# Tuning a minibinder against a PIG-L deacetylase family protein

The starting design was a 92-residue minibinder, modelled against a PIG-L deacetylase family protein from Bacillales, or possibly one domain of it.

Target sequence: MSNILNVIVIAAHPDEPEIYAGAISALYAEMGHRVKFVTLTDGCCGHHEMCGEELIARRKQEADEAAKHLGVLEYVVLPIPDGELMPTPEVRKEVIRQIRGWEADIVRCPMRYRKCRP

Starting binder sequence: QTVEEIAEEMAKEAEEMGFEPEVFKLNEEDFPEFEVEEDDFDANVVVSPDGNEMIIIFVVDFEDDEELLQLIDLIFFNMENFDKLMDRLLKQ

Computed backbone of the complex, before any changes:
Amino acid sequence: MSNILNVIVIAAHPDEPEIYAGAISALYAEMGHRVKFVTLTDGCCGHHEMCGEELIARRKQEADEAAKHLGVLEYVVLPIPDGELMPTPEVRKEVIRQIRGWEADIVRCPMRYRKCRP
Amino acid sequence: QTVEEIAEEMAKEAEEMGFEPEVFKLNEEDFPEFEVEEDDFDANVVVSPDGNEMIIIFVVDFEDDEELLQLIDLIFFNMENFDKLMDRLLKQ
């Protein structure tokens, strides 16, 4: 029997998991692994007064649609405002909750790196 | 079969699909600014086929509190450095 891994991708903002880790996550899902996306913020940049409930709900719907397209089993958008992400004890506990609740074997942290090649 | 061995198999499958995977331990080469006390983390670095993106994969024991706290520090460090990395690539 093949071992199935629990993979969790943790990023700061919505759309970052699918932009920077979408292709490789879809590959892992195709191989039968369980993939979850978590963003720590809701993506409300600058003024929180300008990020209404309708925008947050739209981003959640877009996240769910992206997960379905990629074969990702769950896409969680945490409610931390974009400009307020800090490694506080409360945020750390929430990240641990996500990792343990998923029983993650692998945590992916997208980093965009471009080699210096013209 | 360990989780690390399965991650390396997944890296081989990614290579067959056109990715350029590498396996790194998160101790010395890729994040010299992190204070990694021991060889507590294994990392697999997967480079996109066009060479423009790199994804770091951390193999974890989700029941180990100390490892998770160290991983969380790395996650926040990576998030802070994302924009700085892009600036570096454009300059170099």

The binder's third strand paired with the target's backbone from D105 to M111. Its second helix covered a largely hydrophobic surface including target V91, V95, I96 and I99, with salt bridges to R92 and R100. Its first helix rested near target L5, Y28 and M31.

Every structure and verdict here reflects how a predictive model saw the interface, and none was measured in a laboratory. Each candidate carried one binder mutation and was compared with the parent, the best design up to that point.

## The paired strand and its flanking loops

F62->M changed a loop residue that lay against target E103 and hydrogen-bonded through its backbone to R100. The candidate came out behind in the prediction, and the parent was kept. The model could not place it reliably, so it is only a guess that flexible methionine filled this spot less well than a flat ring.

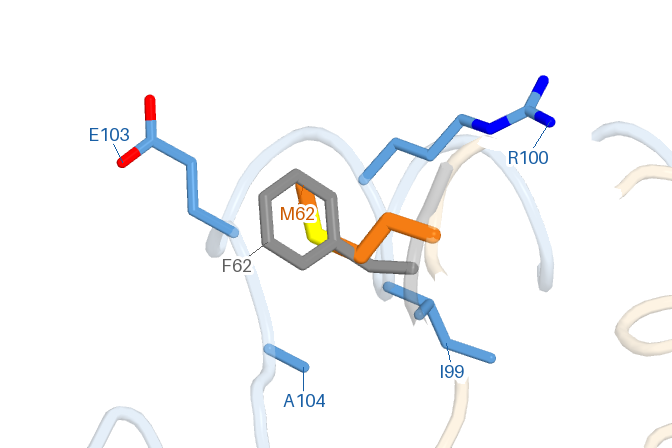
Binder F62->M near target I99, R100, E103 and A104, with the old side chain gray, the new one orange and target residues blue. Here and below, any dashes link polar atoms that lie close in one sampled model; a bond that most other predictions lack is treated as absent in the text.

I55->E put a negative charge on the third strand, where isoleucine had touched target A21, I24 and R108. Predicted affinity rose sharply, and this became the parent. E55 formed a salt bridge with R108 and packed against P110. The pose also shifted: the first helix lost contacts with target N3, L5 and Y28, while binder F34 gained a backbone hydrogen bond to R108 and binder E38 reached L5. Pairing with the arginine probably drove the gain, though the rearrangement may have contributed.

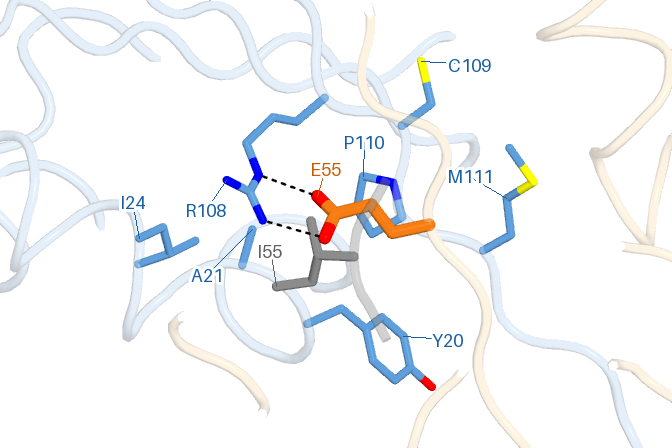
Binder I55->E among target Y20, A21, I24 and R108 through M111.

N52->G removed a side chain just before that strand, where asparagine only grazed target Y113. The candidate scored far below the parent and had no dependable pose. So faint a contact does not explain the drop, although glycine may have loosened the entry to the strand.

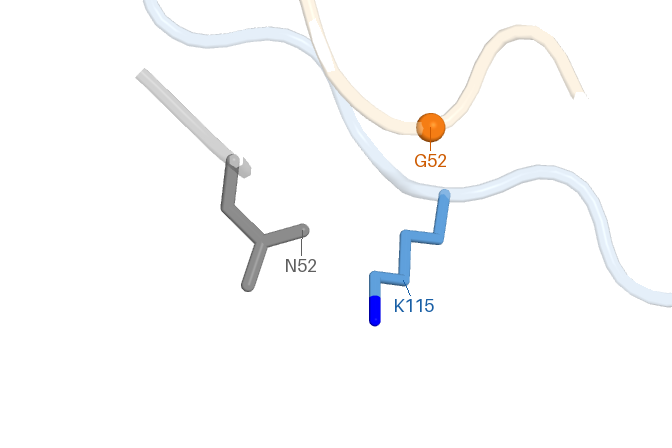
Binder N52->G near target K115, with the variant laid onto the parent's pose.

E55->R reversed the charge of the residue that bridged to target R108 and touched P110. Predicted affinity was much lower, and no convincing complex emerged. Two arginines side by side would likely repel, consistent with this site preferring an acid.

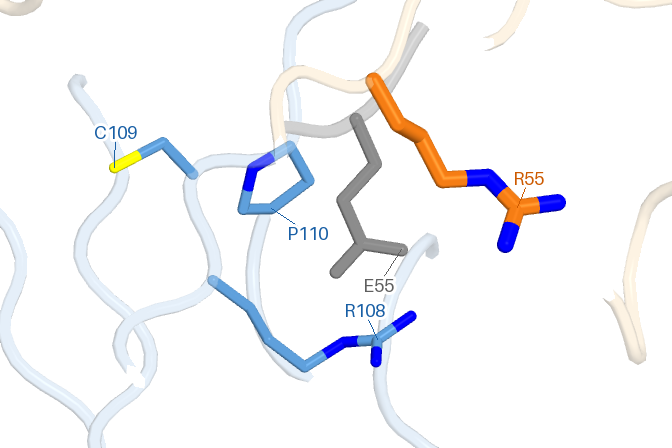
Binder E55->R beside target R108, C109 and P110.

## The first helix and the loops

M10->F altered a first-helix residue that had lacked steady target contact since the pose shifted. The mutation was predicted to boost binding, and it joined E55 in the parent. F10 had no steady contact either, and the second helix lost contacts with target A11, L40 and M111. The interface offers no explanation, though the ring may have improved the binder's internal packing.

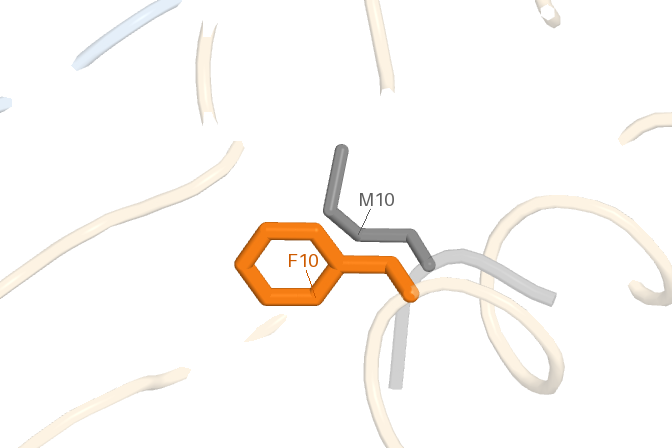
Binder M10->F, with no target residue close enough to draw.

D61->K reversed a loop charge that had no lasting partner on the target. Predicted affinity fell, and the mutation was dropped. K61 found no partner either, and contacts changed elsewhere, with binder V60 leaving target V107 and binder L69 reaching R92. A positive charge may be unwelcome near this arginine-rich surface, but no direct contact showed it.

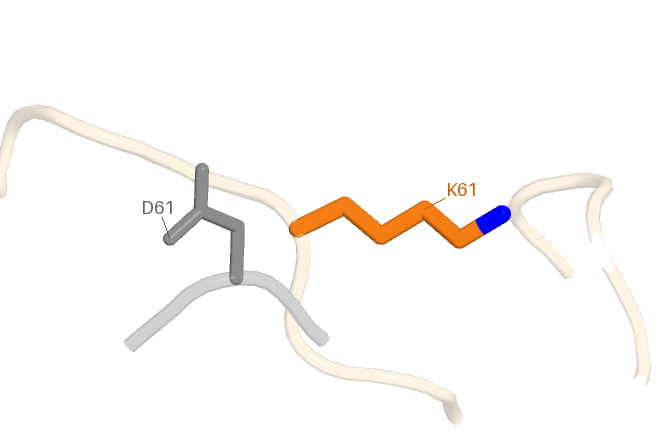
Binder D61->K, with no target residue within drawing range.

V36->G changed a loop residue whose backbone hydrogen-bonded to target Y28. This candidate came out far behind in the prediction. The bond disappeared, as did the contacts of binder E33, E35 and E38 with target A23, Y28 and L5. Glycine can make the same backbone bond, so the likely trouble was a loop too flexible to stay seated.

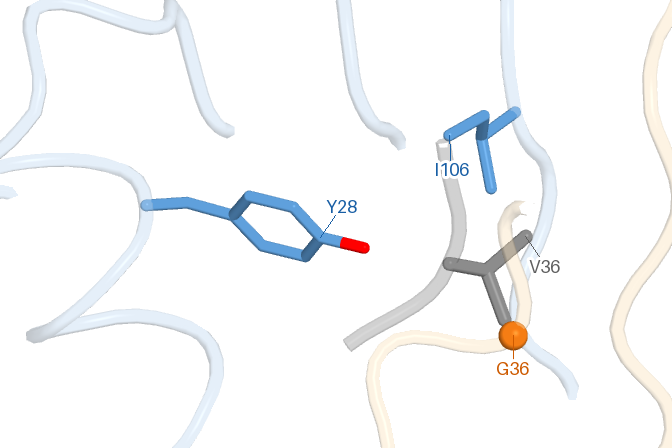
Binder V36->G near target Y28 and I106.

E63->D shortened an acidic loop residue that just brushed target R100. Predicted affinity was essentially unchanged, and the parent stayed. D63 brushed R100 too, suggesting that chain length mattered little at this fringe.

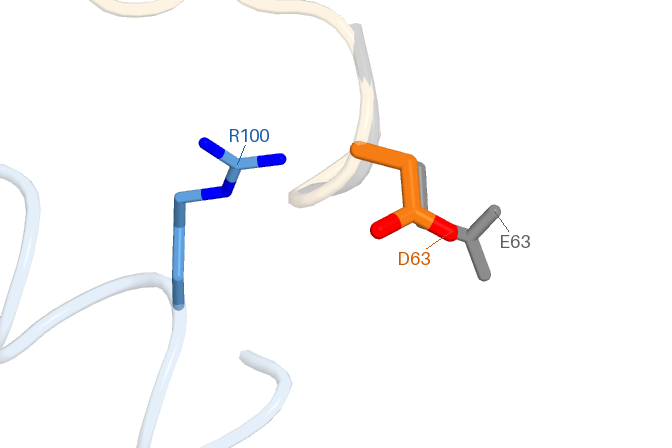
Binder E63->D near target R100.

## Along the second helix

N78->D charged a helix residue that by now made only marginal contact with target M111. The mutation was predicted to diminish binding greatly. D78 had no steady contact, the pose moved, and binder V36 lost its bond to target Y28. Aspartate resembles asparagine in size, so the cost probably came from placing an unpaired charge near a hydrophobic surface.

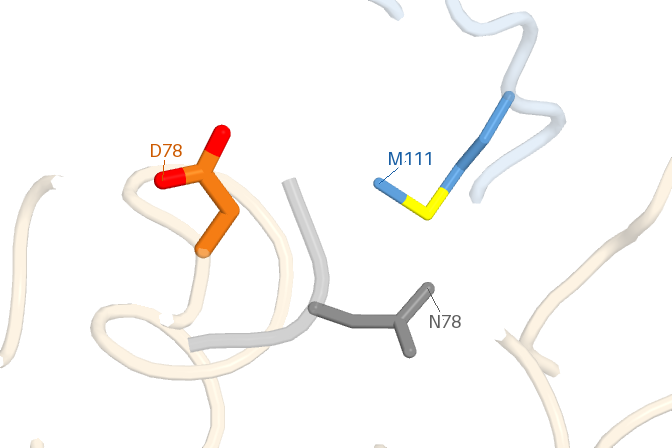
Binder N78->D near target M111.

D73->G removed the acid that formed a salt bridge with target R92. The candidate scored level with the parent and was not kept. The bridge was gone and G73 made no steady contact, so this pairing apparently contributed little, as is common for salt bridges exposed to water.

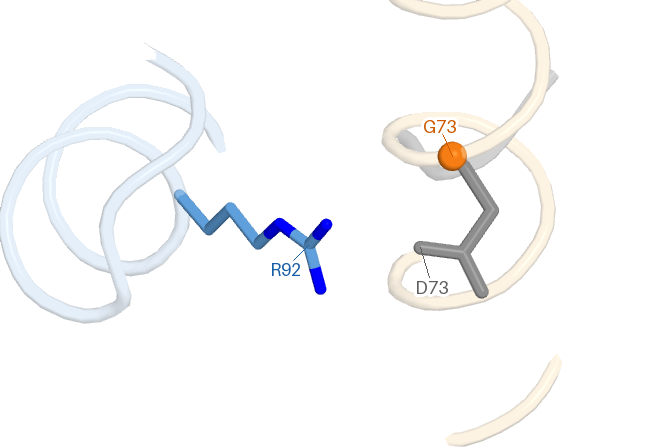
Binder D73->G near target R92.

L69->F enlarged a side chain resting on target I96. Predicted affinity held steady, and leucine was retained. F69 rested on the same residue, suggesting room for a ring but no extra reward for it.

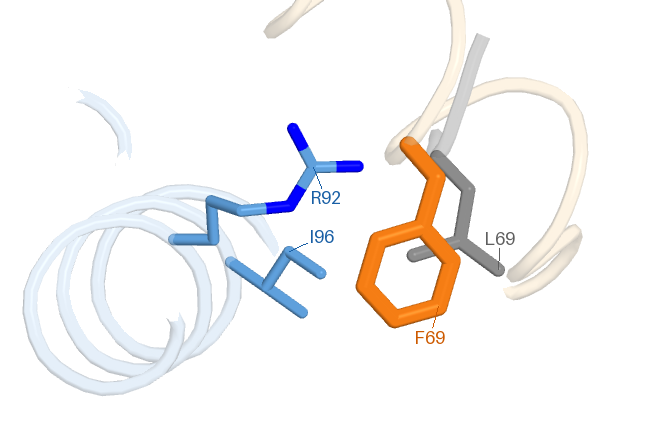
Binder L69->F near target R92 and I96.

## The strand and neighboring loops

E55->P replaced the glutamate that paired with target R108 and lay against P110. The candidate scored far below the parent, with no trustworthy pose. Proline cannot make the salt bridge, and its ring probably also distorted the strand.

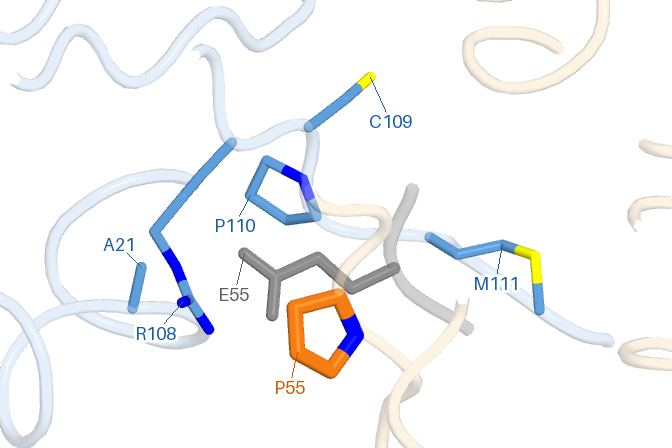
Binder E55->P near target A21 and R108 through M111.

F62->Y added a hydroxyl to a residue that now packed against target R100, E103 and A104, with a backbone bond to R100. The prediction was about even, so phenylalanine stayed. Y62 hydrogen-bonded to the backbone of target I99 and A104, but its R100 contacts and the bridge from binder D65 to R100 were lost. Gains and losses may have cancelled. Together with the methionine result, this suggested a preference for an aromatic ring.

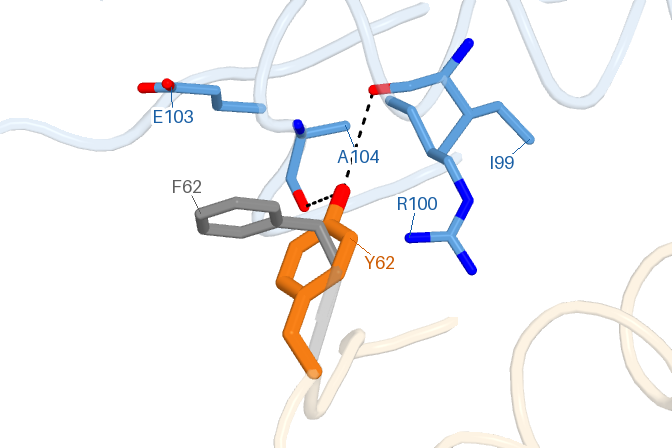
Binder F62->Y near target I99, R100, E103 and A104, with the parent laid onto the new pose.

E35->L made a loop residue hydrophobic where glutamate had lain against target Y28 and M31. It came out ahead in the prediction and became the parent, alongside F10 and E55. L35 kept both contacts and added I24, while binder E37 reached target L5 and binder V59 reached I106. Leucine likely suited this nonpolar patch because it could cover it without burying a charge.

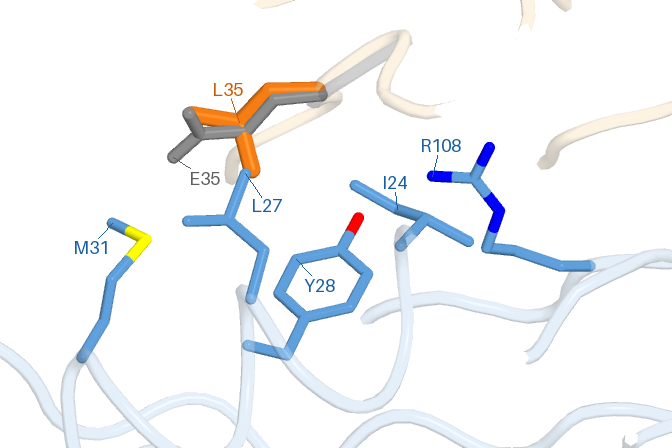
Binder E35->L among target I24, L27, Y28, M31 and R108.

## The start of the second helix and the end of the strand

L68->N made a helix residue polar where leucine had nestled among target I96, I99 and R100. Predicted affinity fell steeply, and the model found no reliable pose. Asparagine probably lost the hydrophobic packing while leaving its amide without partners.

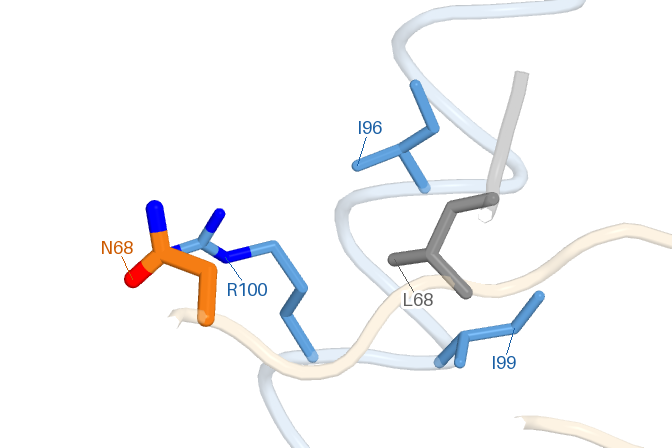
Binder L68->N near target I96, I99 and R100, with the variant laid onto the parent's pose.

V60->A trimmed a residue that packed against target D105 and V107 and shared a backbone hydrogen bond with D105. Predicted affinity was lower, and valine stayed. A60 kept the bond but lost both packing contacts, and binder L71 also left V107. Backbone pairing alone was apparently not enough to keep this spot snug.

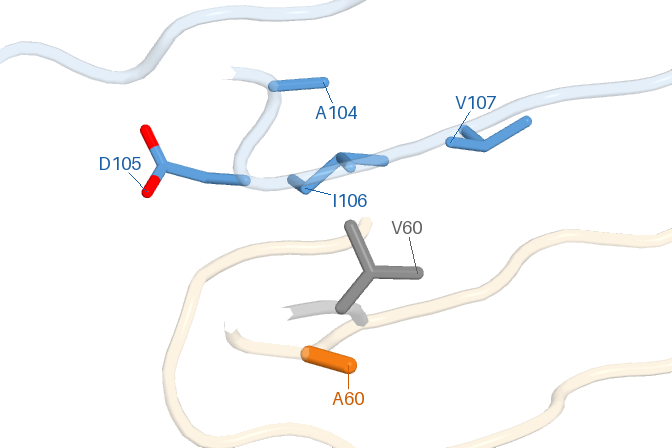
Binder V60->A beside target A104 through V107.

## What the predictions favor

The best design carried M10->F + E35->L + I55->E. It scored far above the start, with a confidently predicted interface.

Final binder sequence: QTVEEIAEEFAKEAEEMGFEPEVFKLNEEDFPEFLVEEDDFDANVVVSPDGNEMEIIFVVDFEDDEELLQLIDLIFFNMENFDKLMDRLLKQ

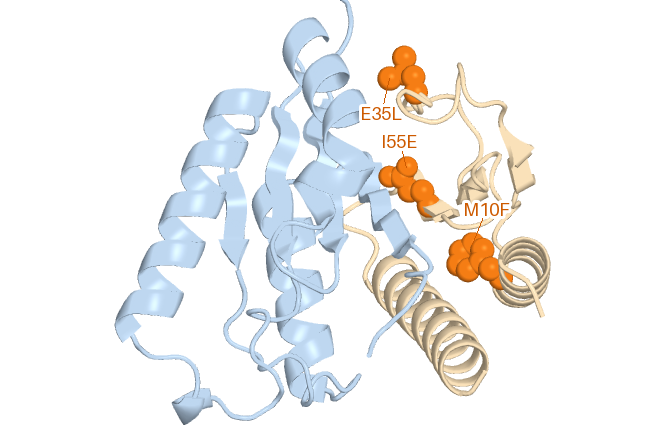
The final complex, with the target pale blue, the binder pale orange and the side chains that differ from the start as orange spheres.

The predictions favored a binder strand paired with target D105 through M111, with glutamate at binder position 55 to meet target R108. Around it they favored hydrophobic side chains: binder L35 on target I24, Y28 and M31, binder V60 on target V107, and binder L68 among target I96, I99 and R100. Binder position 62 did best with an aromatic ring, and phenylalanine helped at position 10 for reasons the contacts did not reveal. Positions 63, 69 and 73 tolerated the one substitution tried at each.

The binder changes to avoid, by these predictions, were arginine or proline at 55, glycine at 36 or 52, aspartate at 78 and asparagine at 68. Less costly, but still unfavorable, were alanine at 60, lysine at 61 and methionine at 62.